Designing a helical minibinder against the flagellar chaperone FliS

A tyrosine, with its broad aromatic ring, stands out on the helical face of FliS studied here, lying at one end of a strip of leucines, isoleucines and valine bordered by polar side chains. The target was the flagellar secretion chaperone FliS from Burkholderiales, and the starting binder had 72 residues. All structures and effects on binding described here were computed, and none was measured.

Target sequence: MFAAANPFRTPSFNAQSNAYRQIGVTSAVDGANPHRLVGMLYEGLLESIAEARGALRTGNVEMKCRSVSRAVRIVEEGLKGGLDLQSGGEIAANLSLVYGYVSQRLTMANLQNDDAMLQQCAELIQPLREAWTQIGAAVAAQPLVVNG

Starting binder: DILEELDELIEAAKRMKNFVRKKLKKAKESGDDDDETQALIAALRALLSAFDKVEKKFKKIKKEEEEAAADQ

Co-folded model of the target and the binder:
């Protein structure tokens, strides 16, 4: 039931796991179920954005560019690329639009050194990560009451 | 046009909310009280809340863009 509503459940998640391994996430990704994998992508994305913002504040251009590049790859290859547009239906299609906007804004923020754009990206991703965490807890344990 | 793109994103968030609402209504109407059904309901509520927040954030971004354009 829940698996049918999961826009990330596709064979392409295995290909995304290999790409993610190359950026330093190896043993956890190899043993993680698809839910854990997506959770790690959200956390990595938020961490990369936070690193980019810190680097921007300290004038560390090289770190900022590396951090934004990592964030863009997580969005494009991990989150957006992991969507099952054929069987994920309306949810997958609409999430793809949201992820595309985030990727575009991350790239623009990097070019313009715009901290507010980086903050906007994190604020769009945060509620998705929170819901994903709550979904995992609800599936693995007692039902949770969600207070918005 | 940035405002048109933001309108499309707001509508995308609304479509995701509507989809989740329909699934939530169906799950509640089943009448099943088992753990799997309750877990599904909790997951759908979490998604609805998240998509509502995404919609509100795009609306805020759009309002900021409209204010910037008016200041030109």
């Amino acid at each position: 039931m829940f698996a049918a509503a999961n826009p990330f459940r596709t064979p392409s998640f295995n290909a995304q796991s290999n790409a993610y391994r190359q950026i330093g996430v190896t043993s956890a990704v190899d043993g993680a179920n698809p839910h854990r994998l997506v959770g790690m992508l959200y956390e990595g994305l938020l961490e990369s954005i936070a690193e980019a913002r810190g680097a921007l504040r300290t004038g560390n251009v090289e770190m900022k560019c590396r951090s934004v590049s990592r964030a863009v790859r997580i969005v494009e290859e991990g989150l957006k690329g992991g969507l099952d547009l054929q069987s994920g239906g309306e949810i997958a299609a609409n999430l793809s639009l949201v992820y595309g906007y985030v990727s575009q804004r991350l790239t623009m923020a990097n070019l313009q050194n715009d901290d507010a754009m980086l903050q906007q990206c994190a604020e769009l991703i945060q509620p998705l990560r929170e819901a994903w965490t709550q979904i995992g807890a609800a599936v693995a344990a007692q039902p949770l009451v969600v207070n918005g | 046009d940035i405002l048109e793109e933001l309108d499309e994103l707001i509508e995308a968030a609304k479509r995701m909310k509507n989809f989740v609402r329909k699934k939530l209504k169906k799950a509640k109407e089943s009448g099943d009280d088992d753990d799997e059904t309750q877990a599904l309901i909790a997951a759908l509520r979490a998604l609805l809340s998240a998509f509502d927040k995404v919609e509100k954030k795009f609306k805020k971004i759009k309002k900021e863009e409209e204010e910037a354009a008016a200041d030109q």

The binder's first helix ran from that tyrosine, Y101, past target N94 to I91. Its second helix followed the target from A138 through P127 to Q120. Each variant was made from, and compared with, the best design up to that point, called the template.

A50F, in the second helix, ranked worse. The binder's alanine had rested against target P127, and with phenylalanine the complex could not be modelled reliably. A ring was probably too bulky for a spot where the helices approach closely.

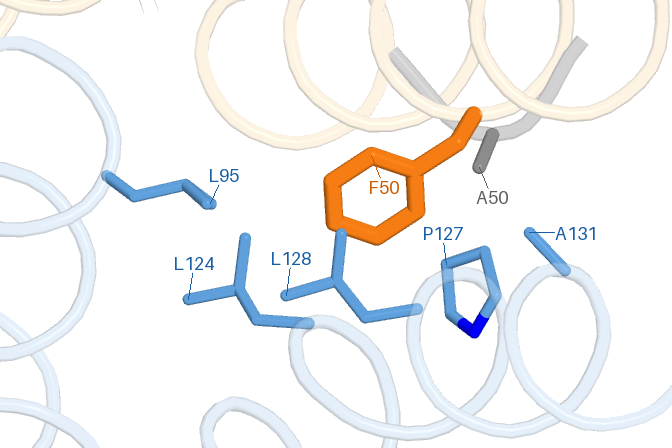
A50F laid onto the earlier pose near target L124, P127 and L128, with the old side chain gray, the new one orange and target residues blue. Throughout, dashed lines are the polar contacts of just the one model drawn; the discussion ignores those that don't recur across predictions.

L9W with F58W came out behind in the prediction. Binder L9 had touched target L97 and Y101, while binder F58 had met V98, Y101 and L124. The variant had no dependable placement. Two tryptophans may have crowded the tyrosine, though neither was tested alone.

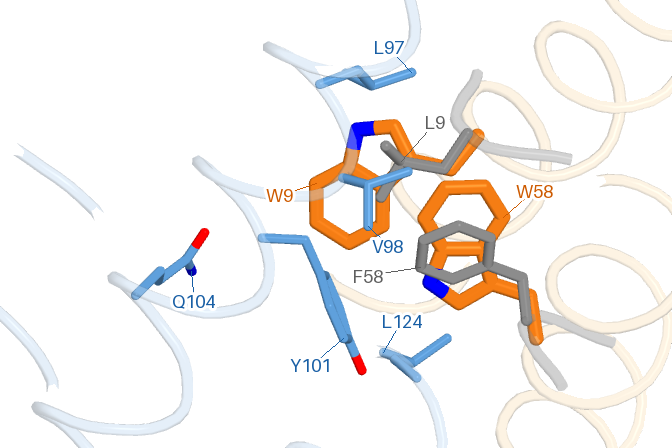
F58W and L9W near target L97, V98, Y101 and L124.

The pair L9H and L47A was predicted to be damaging. It put a polar ring where leucine had met target L97 and Y101, and shortened the leucine that had reached target I135. Either loss of hydrophobic contact could explain why no clear binding arrangement emerged.

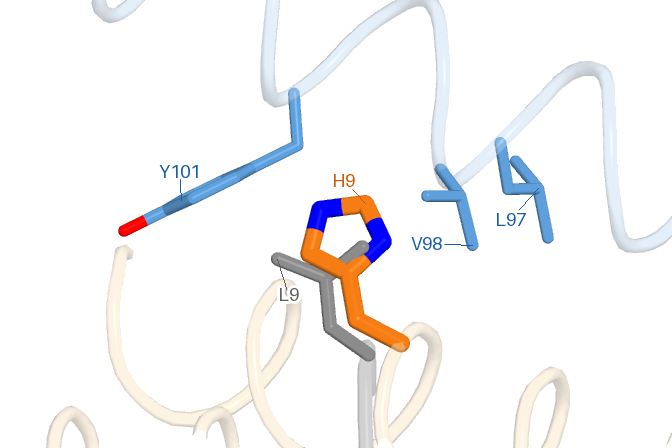
L9H beside target L97, V98 and Y101.

F19V, in the first helix, ranked better and became the template. Phenylalanine had touched target I91, and valine kept that contact while adding E90. Farther away, binder K57 gained contact with target P127. The smaller side chain may have let the helices settle together more comfortably.

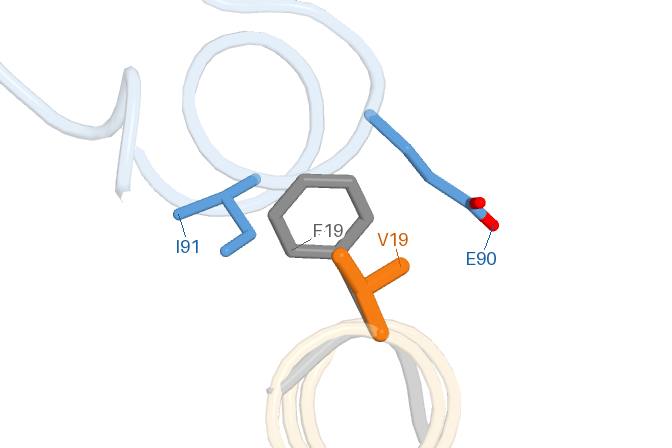
F19V beside target E90 and I91, with the old binder laid onto the new pose.

F58R came out far behind in the prediction. The phenylalanine had sat among target V98, Y101 and L124, and with arginine the binder's position became uncertain. Burying a charge among nonpolar side chains is costly, which was the likely cause.

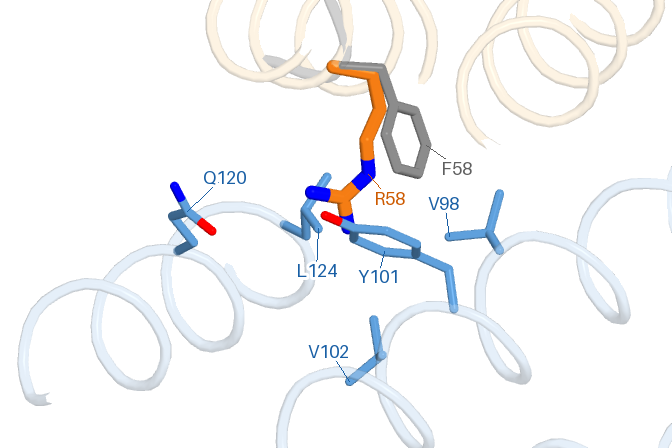
F58R laid onto the earlier pose among target V98, Y101 and L124.

Combining D35E with F58L ranked worse. Binder D35 had formed a backbone hydrogen bond to Q142, in a target loop, and the variant could not be placed with confidence. Leucine kept position 58 hydrophobic but may have covered target V98, Y101 and L124 less fully; its effect could not be separated from that of D35E.

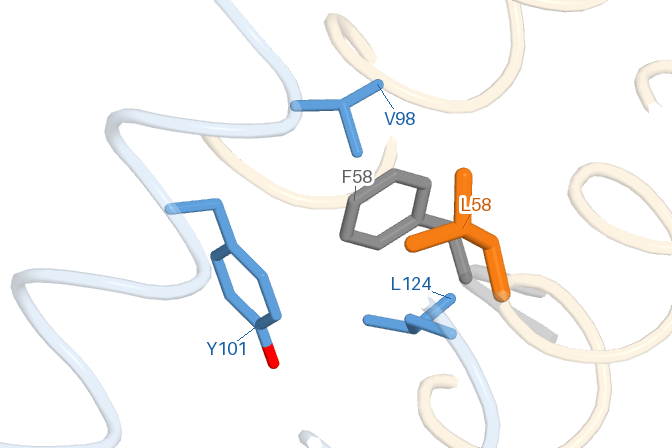
F58L among target V98, Y101 and L124.

D35G with E64Q was predicted to be advantageous, and both changes entered the template. Glycine only grazed target Q142, giving up the backbone hydrogen bond, while glutamine at binder position 64 bonded to target Q120 as glutamate had. Binder K23 also gained a hydrogen bond to target Q22. That bond or the removal of two negative charges may have helped, but neither change could be credited alone.

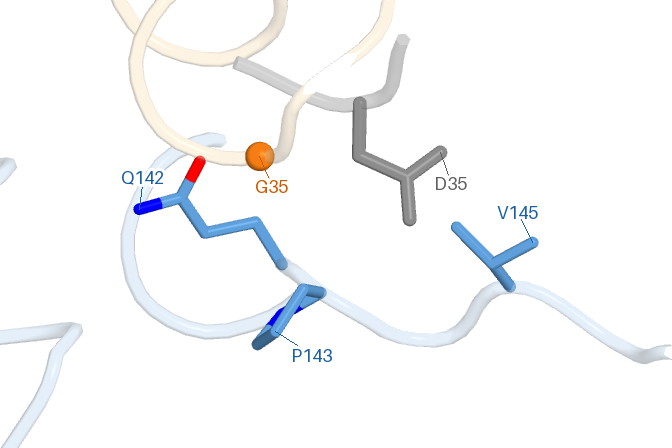
D35G near target Q142, P143 and V145.

L6A together with L47P ranked far worse. Alanine lost the hold that binder L6 had on target Y101. Proline at 47 still touched target I135 but no longer I23, and binder A43 came away from I135. Proline cannot donate a backbone hydrogen bond, so a distorted second helix may have compounded the loss at the tyrosine.

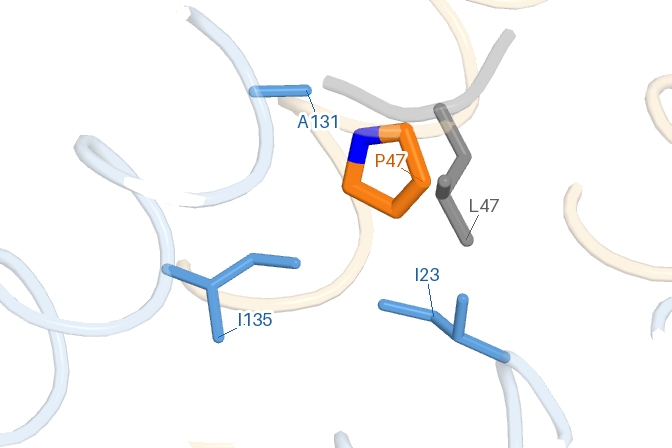
L47P near target I23, A131 and I135.

K53P was predicted to be severely damaging. The lysine had lain against target P127 and formed a salt bridge with E130, whereas the variant gave no trustworthy complex. Proline removed the charge and probably disturbed the helix in the middle of its binding face.

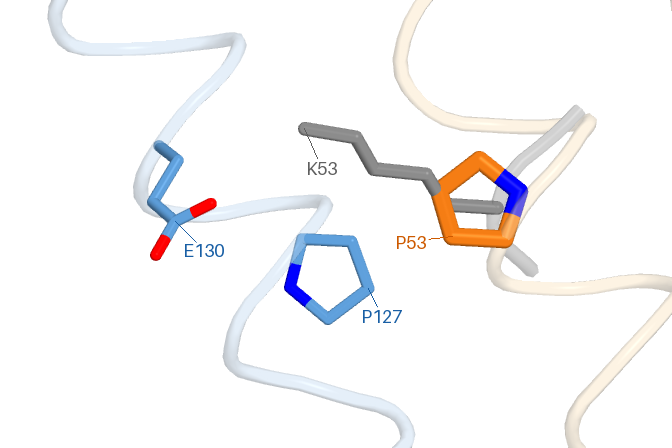
K53P beside target P127 and E130.

With L6F, the binder came out far behind in the prediction. Phenylalanine touched target Y101 just as leucine had, but binder R15 stopped packing against target N94, and binder Q64 lost its hydrogen bond to target Q120. These distant losses suggested that the larger ring shifted the whole binder.

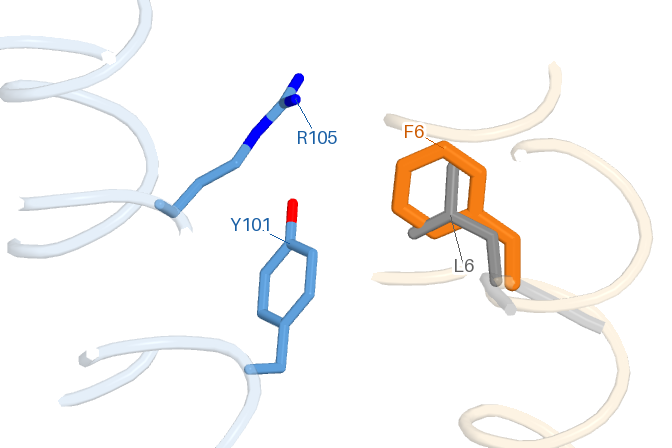
L6F near target Y101 and R105.

E5M plus R15N ranked much worse. Methionine settled against target Y101, which binder E5 had only brushed. Arginine at 15 had lain along target E90 and N94, with a salt bridge to the first and a hydrogen bond to the second, while asparagine scarcely reached N94. The lost reach plausibly outweighed the new contact.

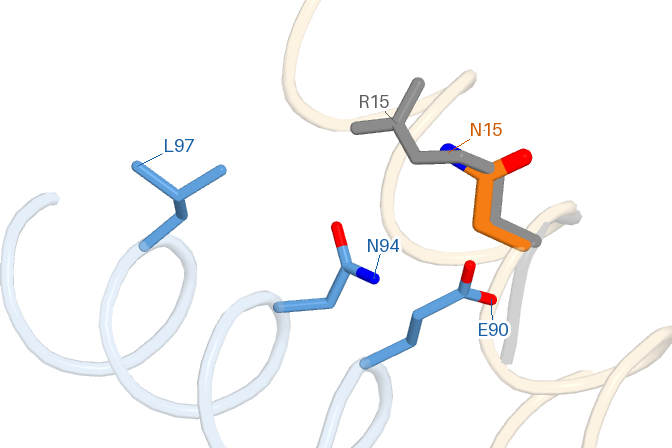
R15N near target E90, N94 and L97.

The prediction put A12T with L40R far behind. Threonine kept alanine's contact with target N94 and added L97, but arginine at 40 did not maintain leucine's contact with target Q22. Binder R15 also lost its interactions with target E90 and its hydrogen bond to N94. The branched threonine, a helical turn away, may have displaced it, although L40R could also have been responsible.

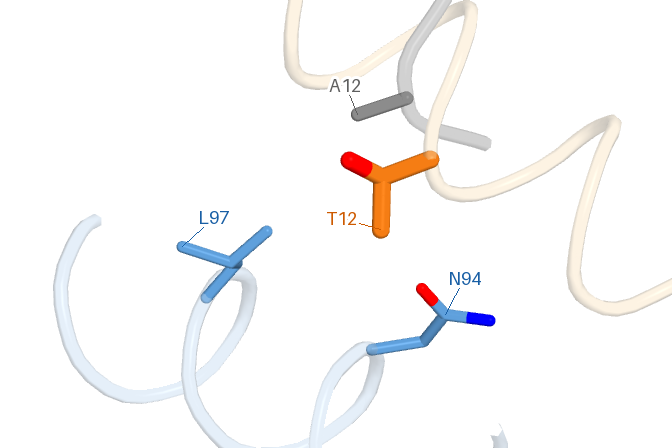
A12T beside target N94 and L97.

A39V came out ahead in the prediction and was carried forward. In the template, the alanine had only skimmed target A15, V139 and Q142. Valine rested against target A138, V139 and Q142, so its extra methyl groups apparently filled spare room at this end of the site.

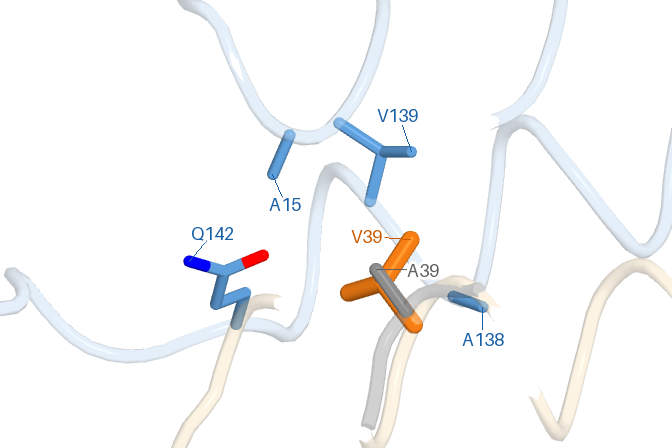
A39V among target A15, A138, V139 and Q142.

E5Y and F58Y together ranked far worse. Tyrosine at 5 turned glancing contacts with target Y101 and Q104 into closer ones, including a hydrogen bond to Q104. Tyrosine at 58 kept target Y101 and L124 but lost V98. Binder V20 and L47 gained target I91 and binder F51 gained L95, yet binder R15 left target E90 and N94. The binder seemed to have shifted, perhaps to accommodate a hydroxyl at 58, and the new contacts did not compensate.

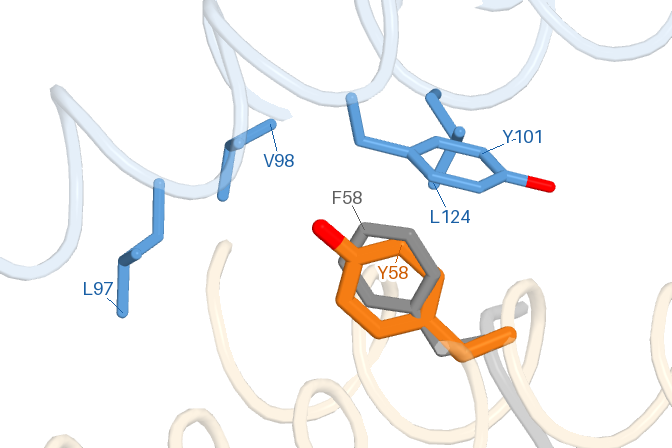
F58Y among target L97, V98, Y101 and L124.

L6Y with E65D was predicted to be highly damaging. Tyrosine still met target Y101, and aspartate kept the salt bridge that glutamate had made with target R105. The contacts did not explain the result, although it resembled the earlier outcome with phenylalanine at binder position 6.

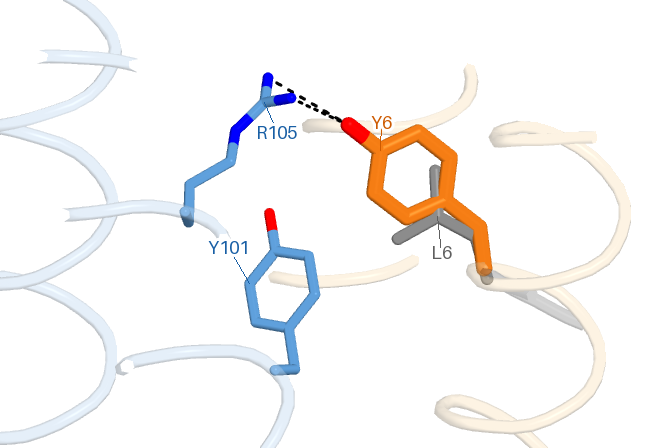
L6Y near target Y101 and R105.

I61M paired with E65Q fell far behind in the prediction. Binder I61 had rested on target Q120 and L124, and binder E65 had paired with target R105. No convincing placement was found for the variant. Glutamine cannot form a salt bridge and methionine is more flexible than isoleucine, so either could have contributed.

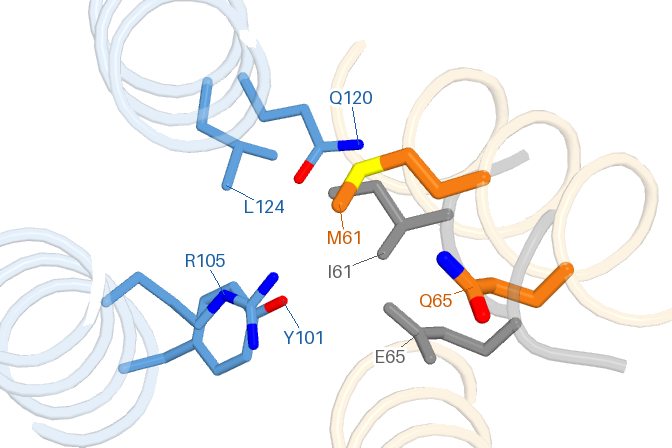
I61M and E65Q near target Y101, R105, Q120 and L124.

E11A with K57T ranked far better, and the template took both changes. Binder position 11 made no lasting target contact before or after, though alanine generally favors helices. Threonine at 57 kept lysine's contacts with target E123 and L124 but not P127. Binder K60 gained a salt bridge to target E123, perhaps because the shorter side chain made room, while binder R15 lost its salt bridge to target E90. How the gain was shared between the changes remained unknown.

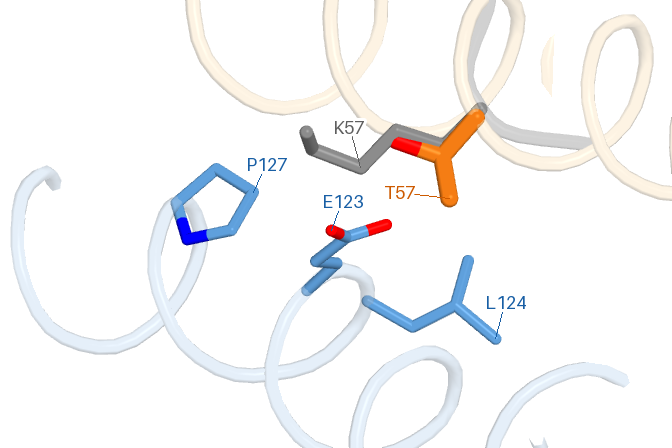
K57T beside target E123, L124 and P127.

R15N with K23E ranked worse. Asparagine hardly reached target E90 and N94, losing arginine's hydrogen bond, and glutamate at 23 gave up lysine's bond to target Q22. Binder V20 gained target I91, and binder F51 gained L95 and V98. However, binder A12, M16 and L47 parted from target N94, L95 and I23, respectively. The two long basic side chains had probably helped to position the first helix.

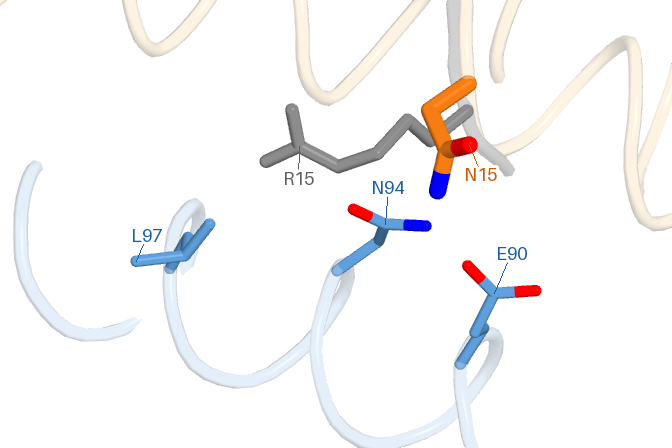
R15N near target E90, N94 and L97.

The best design overall carried E11A, F19V, D35G, A39V, K57T and E64Q. It ranked far better than the starting binder, and its interface was predicted with confidence.

Final binder: DILEELDELIAAAKRMKNVVRKKLKKAKESGDDDGETQVLIAALRALLSAFDKVEKTFKKIKKQEEEAAADQ

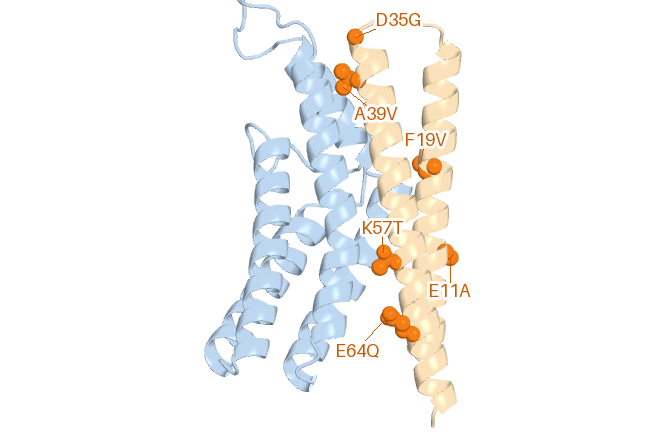
The whole final complex, with the target pale blue, the binder pale orange and side chains that differ from the start as orange spheres.

For this target, the predictions favored a closely fitted hydrophobic core. Around target Y101, that meant leucines at binder positions 6 and 9 and phenylalanine at 58. Every variant altering these ranked worse, although only L6F and F58R were tested alone. Binder M16, F51 and V54, which were never varied, covered target I91, L95 and L128, while binder L47 met target I23 and I135. Small side chains suited the tight spots, with alanine at 50 against target P127 and, less certainly, at 12 against target N94. Valine was preferred at 19, beside target I91, and at 39, beside target V139.

Along the edges, the favored design used long polar side chains: binder R15 to target N94, K23 to Q22, K53 to E130, K60 to E123, Q64 to Q120 and E65 to R105, with a short threonine at 57. The predictions argued against aromatic rings at binder positions 6 and 50, a charge at 58, proline within the second helix and, from paired changes only, shortening R15. Extra contacts near target Y101 brought no predicted benefit in variants that also lost the hydrogen bond to target N94.